# Substitutions in a minibinder against GPCPD1

The target is the CBM20 domain of human glycerophosphocholine phosphodiesterase GPCPD1.

Target sequence: MTPSQVAFEIRGTLLPGEVFAICGSCDALGNWNPQNAVALLPENDTGESMLWKATIVLSRGVSVQYRYFKGYFLEPKTIGGPCQVIVHKWETHLQPRSITPLESEIIIDDGQFGI

Starting binder: NIIVIIIILILLELGRFDTDQEFAVYVGKNGIVIHVLEPGEPPPLLPGYERVMIIPFSRMSRAELRRLRREYRRRHPRLYRRILRLLR

Co-folded model of the target and the binder:
């Protein structure tokens, strides 16, 4: 596997305590299973953060499809049970987003969370 | 099932979702997924999961929901507080 570090960036509106997550067609993106999706983290260096980011290692030259969803993740050690994922809303664009990473490091500005 | 009910009761208490929304609960090998659905929205297929239920809180009065919430909080106070802290 030839790696590519891909930084995914998105903006949007969330309920209190919600996060954005990315889910897609490869193992690193959970194979479309929300339980295995990657939660994004807010980028906040001035107290104003509308940007959410996750950096994920993908295979260079391999096409990947993905969508974002928003919701909550509750970890097993915190509640003493299996991992709980609450999917509030998926992006509903007709086509999933797509990327074929061609460089060792890439930043993908995906803009606004889409319905 | 106790954890799922408490999660949903807390989300409703905090005003994150409305009682006219439905919750589709999917139980898999490695955990549980809950999809929030708008009225009339079909629950999605989730391969590898058994869909256990759609929880239609819209068929309960607000008084019944408050009573149910108080009962679960009384019977499971530590779990309730832990989940509340995570969702607040």
């Amino acid at each position: 596997m030839t790696p590519s570090q891909v930084a995914f960036e998105i903006r949007g509106t969330l309920l209190p305590g919600e996060v954005f997550a990315i889910c897609g067609s490869c193992d690193a993106l959970g194979n479309w299973n929300p339980q295995n999706a990657v939660a994004l983290l807010p980028e906040n260096d001035t107290g104003e953060s509308m940007l959410w980011k996750a950096t994920i290692v993908l295979s260079r030259g391999v096409s990947v499809q993905y969508r974002y969803f928003k919701g909550y993740f509750l970890e097993p050690k915190t509640i003493g049970g299996p991992c709980q994922v609450i999917v509030h809303k998926w992006e509903t664009h007709l086509q999933p987003r797509s990327i074929t990473p061609l460089e060792s490091e890439i930043i993908i500005d995906d803009g606004q969370f889409g319905i | 099932n106790i954890i799922v009910i408490i999660i949903i009761l807390i989300l409703l208490e905090l005003g994150r979702f409305d009682t006219d929304q439905e919750f589709a609960v999917y139980v898999g090998k490695n955990g549980i997924v809950i999809h929030v659905l708008e009225p009339g929205e079909p629950p999605p297929l989730l391969p590898g999961y058994e869909r256990v239920m759609i929880i239609p809180f819209s068929r309960m009065s607000r008084a019944e929901l408050r009573r149910l919430r108080r009962e679960y909080r009384r019977r499971h106070p530590r779990l309730y507080r832990r989940i509340l802290r995570l969702l607040r």

All structures and outcomes here are computed, not measured, with each effect judged by comparing predicted interfaces.

## Methionine in place of Val36, histidine in place of Arg82

Q: Val36, in the binder's second strand, pairs backbones with target Val87 and touches His88. Arg82, in its third helix, hydrogen-bonds to target Thr78's backbone. What do methionine and histidine do here?

A: Predicted binding is greatly reduced, so the starting design remains the template, the best so far. Met36 keeps the pairing, but His82 trades the bond for contact with target Lys77, whose positive charge now lies near binder Arg85. Either substitution could be responsible.

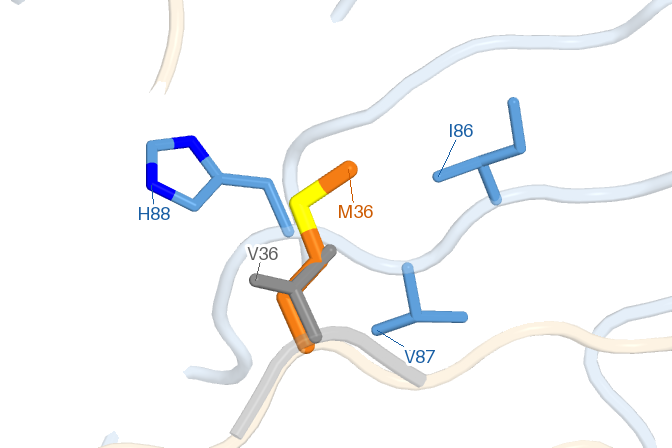
Methionine (orange) in place of Val36 (gray), beside target Ile86, Val87 and His88 (blue). Dashes in these pictures mark polar contacts in a single prediction; the text counts only contacts that most of the models share.

## Glutamine in place of Ile3, tryptophan in place of Val33

Q: Binder Ile3, in the first helix, grazes target Ile79, Gly81 and Gln84, while Val33, in the second strand, rests on target Pro34. How do glutamine and tryptophan fare?

A: The variant ranks far lower and cannot be reliably placed on the target. Tryptophan may crowd the paired strands, though its effect is not isolated.

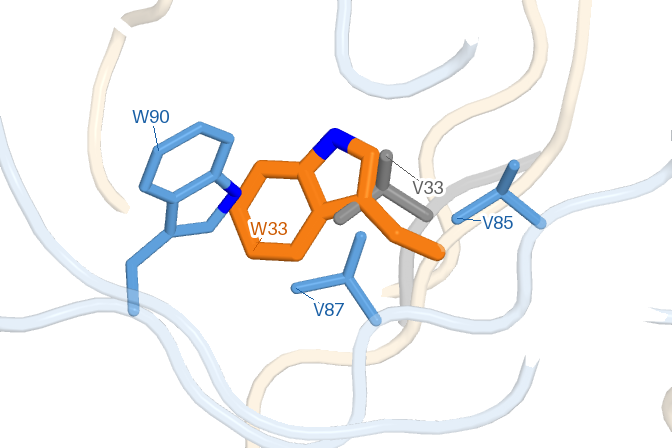
Tryptophan in place of Val33 near target Val85, Val87 and Trp90, with the old binder overlaid on the new pose.

## Glutamate in place of Arg82

Q: Binder Arg82 touches target Thr78 and bonds to its backbone. What if glutamate reverses the charge?

A: Predicted binding is slightly improved, and Glu82 joins the template. It lies against target Pro76, Lys77 and Thr78, hydrogen-bonding to the Lys77 and Thr78 backbones and the Thr78 side chain. A carboxylate probably suits this loop's amide and hydroxyl donors.

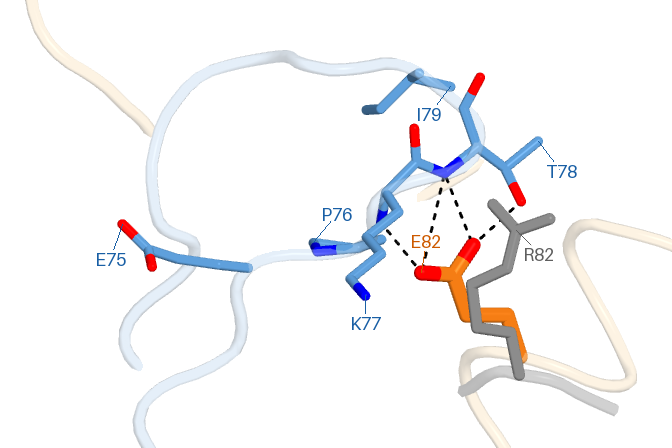
Glutamate in place of Arg82, beside target Glu75 through Ile79.

## Tryptophan in place of both Arg16 and Ile34

Q: Binder loop residue Arg16 touches target Leu15 and bonds to Pro16 and Tyr72. Binder strand residue Ile34 pairs with target Val85 and Val87 and rests on Ile86. What happens with tryptophan at both?

A: The pair is predicted to be very damaging. No dependable binding arrangement emerges, so contacts cannot explain the loss.

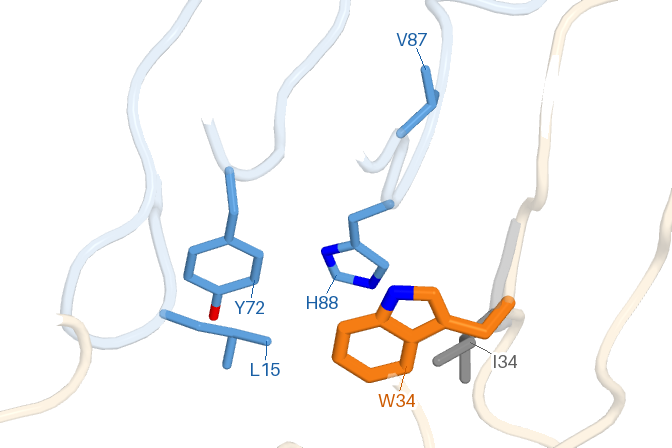
Tryptophan in place of Ile34 near target Leu15, Tyr72, Val87 and His88, with the old binder overlaid on the new pose.

## Threonine in place of Ile32, arginine in place of Leu86

Q: Binder strand residue Ile32 touches target Gln84 and bonds through its backbone to Gln35 and Val85. Leu86, in the binder's third helix, meets target Pro76. What comes of polar threonine and arginine?

A: Predicted binding is essentially unchanged, and the template stays. Thr32 pairs with target Cys83 and Val85, and Arg86 reaches target Leu74 and Thr78. Binder Ile3 loses target Pro76 and Ile79, so gains and losses may cancel.

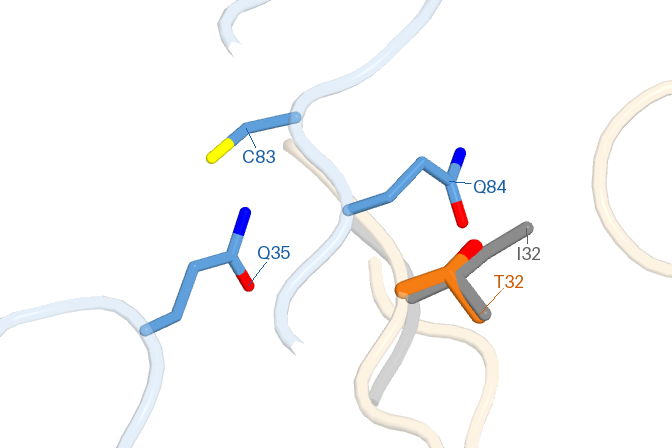
Threonine in place of Ile32, beside target Gln35, Cys83 and Gln84.

## Tyrosine in place of both Ile34 and Val36

Q: These binder strand residues lean on target Ile86 and His88, respectively. How does the strand respond to tyrosines?

A: The variant is predicted to bind far worse, and its position on the target is uncertain. Compact, beta-branched side chains may fit here more easily than aromatic rings.

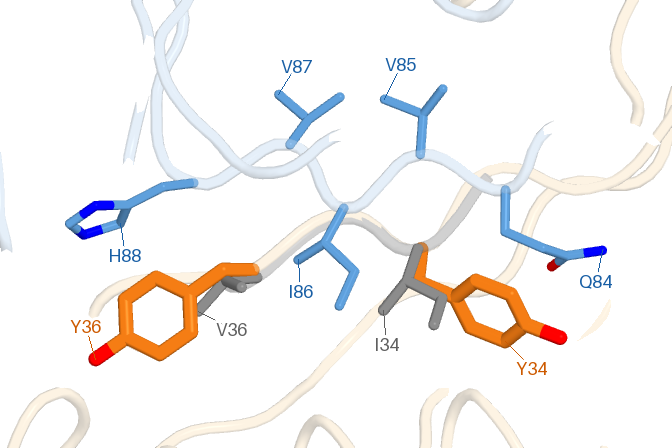
Tyrosines in place of Ile34 and Val36, with target Gln84 through His88.

## Glutamate in place of His35

Q: Binder strand residue His35 contacts target Val87 and hydrogen-bonds to Trp90. What does glutamate change?

A: It is predicted to be tolerated, ranking about level, and is not carried forward. Glu35 keeps both interactions, suggesting that either side chain can accept a hydrogen bond from the target's tryptophan.

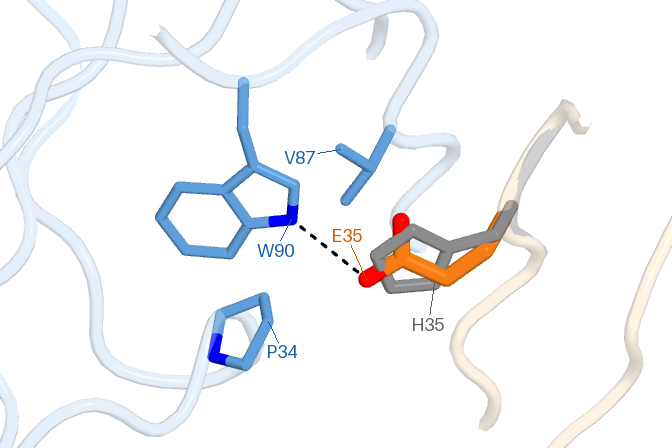
Glutamate in place of His35, near target Pro34, Val87 and Trp90.

## Tyrosine in place of Arg78

Q: Arg78, in the binder's third helix, only brushes target Thr78. Does tyrosine make a difference?

A: The substitution is expected to hurt. Tyr78 finds no lasting target contact, and binder Ile3 loses target Pro76, Ile79 and Gln84. The helices may shift, but local contacts leave the result unexplained.

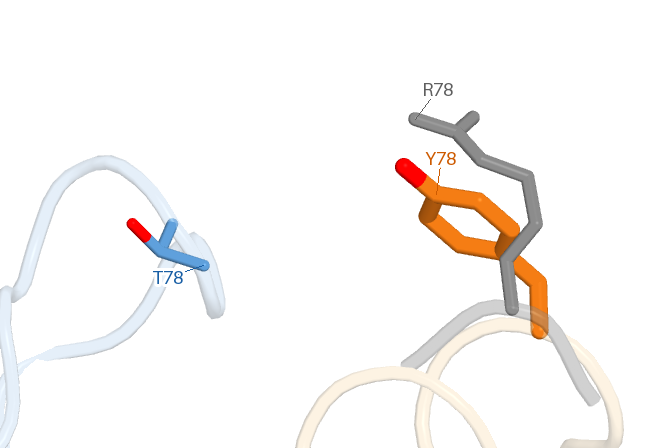
Tyrosine in place of binder Arg78, with target Thr78.

## Isoleucine in place of Leu11, histidine in place of Glu82

Q: Leu11, in the binder's first helix, sits against target Tyr72 and Ile86, while binder Glu82 bonds to target Lys77 and Thr78. How do isoleucine and histidine compare?

A: They rank far lower. Ile11 has no stable contact, His82 merely skims target Lys77, and binder Arg85 again approaches that like charge. Lost packing and lost hydrogen bonds could both contribute.

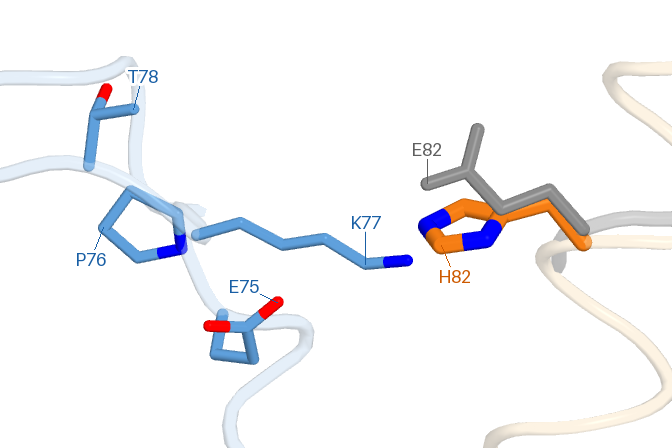
Histidine in place of Glu82, beside target Glu75 through Thr78.

## Tyrosine in place of Val33

Q: In the template, binder Val33 touches target Pro34 and Gln35. What does tyrosine do there?

A: Predicted binding is sharply reduced. Tyr33 keeps target Pro34, reaches Val87 and bonds to Trp90, but binder Ile3, Ile7 and Leu11 each lose packing. The ring may gain its contacts by displacing the first helix from the target.

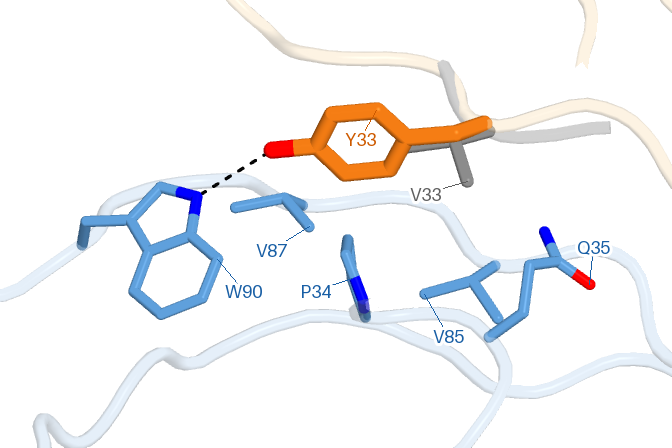
Tyrosine in place of Val33, among target Pro34, Gln35, Val85, Val87 and Trp90.

## Tyrosine in place of Leu86

Q: Binder Leu86 rests on target Pro76. What follows when it becomes tyrosine?

A: This variant is predicted to bind worse. Tyr86 spreads across target Leu74, Glu75 and Pro76 and bonds to the Glu75 backbone. Binder Ile3 and Leu11 lose contacts, however, which may outweigh the local gain.

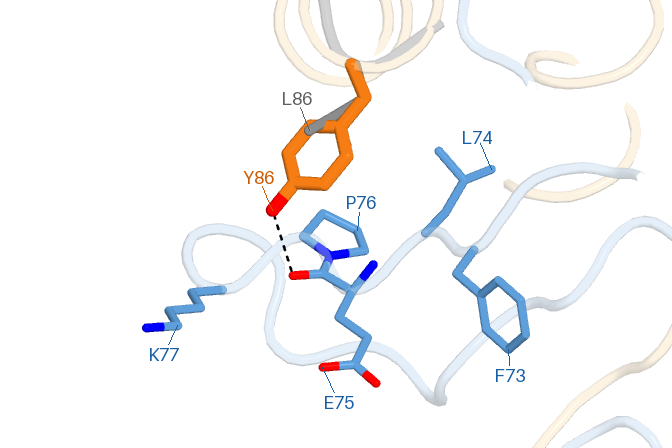
Tyrosine in place of Leu86, beside target Phe73 through Lys77.

## Tryptophan in place of Ile34

Q: Binder Ile34 lies against target Ile86, between backbone bonds to Val85 and Val87. What does tryptophan do on its own?

A: Even alone, it is predicted to be severely damaging, leaving no trustworthy placement. Together with the earlier aromatic variants at this position, that suggests little room for a ring.

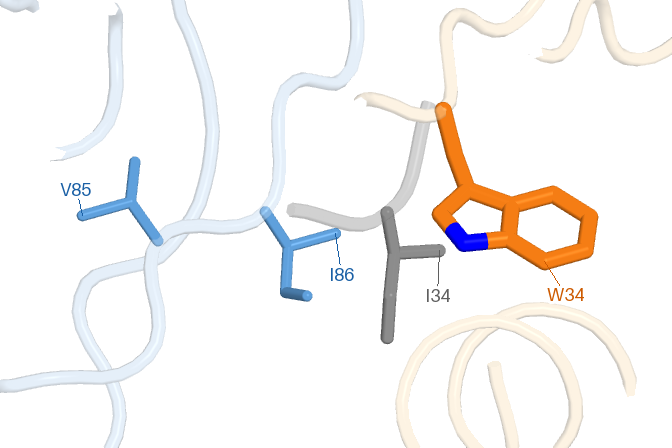
Tryptophan in place of Ile34, with target Val85 and Ile86.

## Glutamate in place of Asn30, threonine in place of Ile32

Q: Binder loop residue Asn30 grazes target Gln35, Pro82 and Cys83, and binder Ile32 leans on target Gln84. What do glutamate and threonine do together?

A: The pair is predicted to be advantageous, and both enter the template. Glu30 stays peripheral, while Thr32 keeps the backbone bonds and adds a hydrogen bond to target Gln84. That bond may help, but the earlier threonine variant showed neither bond nor gain, so neither substitution earns sole credit.

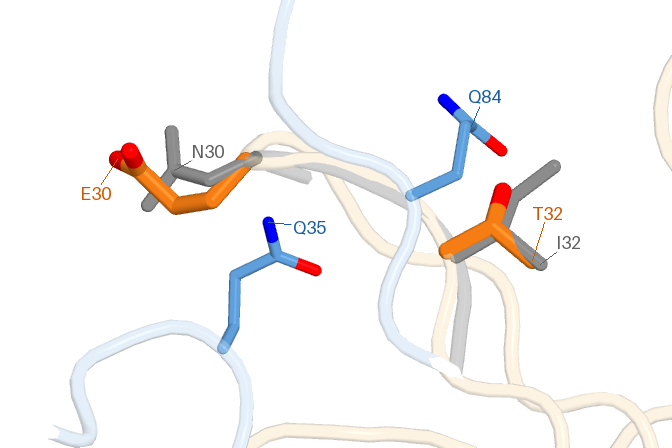
Threonine in place of Ile32 and glutamate in place of Asn30, near target Gln35 and Gln84.

## Glutamine in place of Thr32, tyrosine in place of Leu46

Q: Binder Thr32 bonds to target Gln35, Gln84 and Val85, and binder loop residue Leu46 touches target Pro34. Where do glutamine and tyrosine rank?

A: They rank higher, and this variant becomes the template. Gln32 preserves threonine's bonds. Tyr46 keeps target Pro34 and both touches and hydrogen-bonds to Trp90, which loses its bond to binder His35. The ring's reach is a plausible reason, though the substitutions are not tested separately.

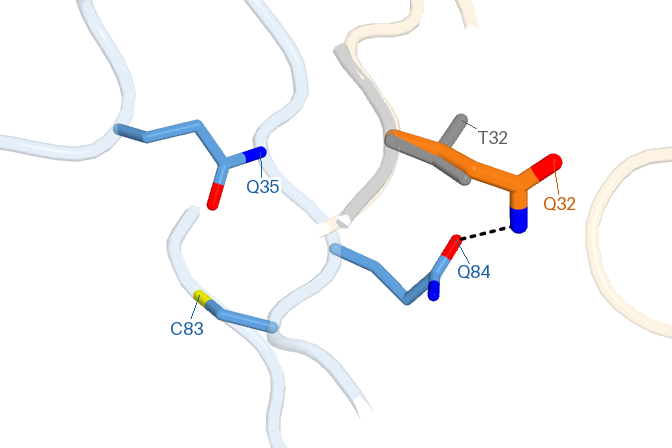
Glutamine in place of Thr32, beside target Gln35, Cys83 and Gln84.

## Glutamine in place of Gly31, histidine in place of Gln32

Q: Binder strand residue Gly31 skims target Gln35, Pro82 and Cys83, and its neighbor Gln32 bonds to target Gln35, Gln84 and Val85. What about glutamine and histidine?

A: Predicted binding is about the same, so the template stands. Gln31 settles against target Gln35, while His32 keeps the bond to target Gln84 but drops the backbone bonds. New packing, including binder Pro47 on target Trp32, may compensate.

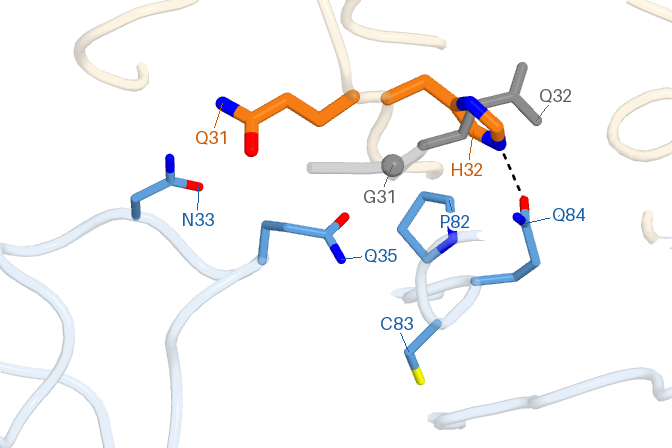
Histidine in place of Gln32 and glutamine in place of Gly31, near target Gln35, Cys83 and Gln84.

## Valine in place of Phe17, glutamine in place of Leu86

Q: Binder loop residue Phe17 nestles among target Leu15, Tyr72 and His88, and binder Leu86 meets target Pro76. What is the effect of valine and glutamine?

A: Together they are expected to hurt. Gln86 touches target Leu74 and bonds to Glu75 and Thr78, but Val17 makes no consistent contact, and binder Gln32 loses its bonds to target Gln35 and Gln84. The missing aromatic packing is one possible cause.

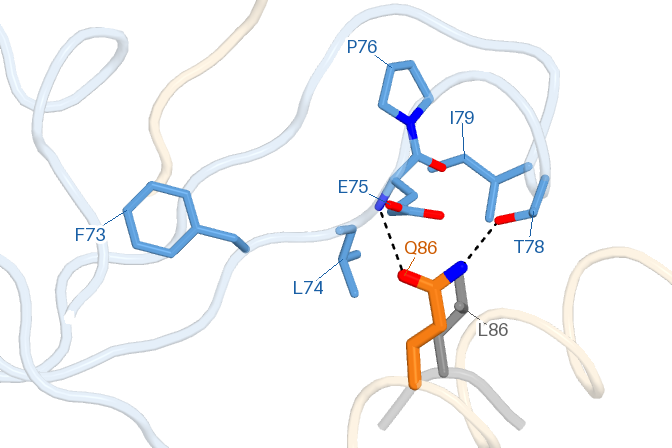
Glutamine in place of Leu86, near target Leu74, Glu75, Pro76 and Thr78.

## The final design and what the target wants

The best design carries Glu30, Gln32, Tyr46 and Glu82. It ranks far higher than the start, with a confidently predicted interface.

Final binder: NIIVIIIILILLELGRFDTDQEFAVYVGKEGQVIHVLEPGEPPPLYPGYERVMIIPFSRMSRAELRRLRREYRRRHPRLYREILRLLR

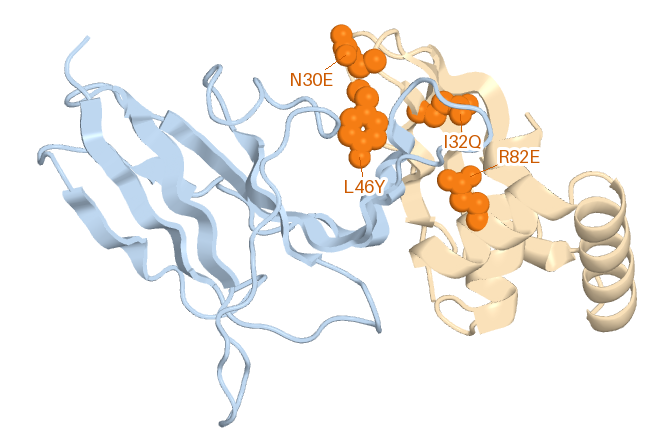
The final complex, with the target pale blue, the binder pale orange and the changed side chains as orange spheres.

The predictions favor a binder strand, positions 32 to 36, paired with the backbone of target Val85 and Val87. They prefer compact, branched side chains at binder positions 33 and 34, and possibly 36, while position 35 accepts histidine or glutamate.

Around that strand, the favored design offers a polar side chain at 32 for target Gln84, a tyrosine at 46 for target Pro34 and Trp90, and a carboxylate at 82 for target Lys77 and Thr78. Only the last has an isolated predicted benefit, and it is slight. Nonpolar binder residues Ile3, Ile7, Leu11, Phe17 and Leu87 cover the surface around target Tyr72, Leu74, Pro76 and Ile86.

The predictions argue against large aromatics at binder positions 33 and 34, tyrosine at 78 or 86 and, less certainly, histidine at 82 or a smaller residue at 17. They tend to favor preserving the first helix's packing over adding local contacts at its expense.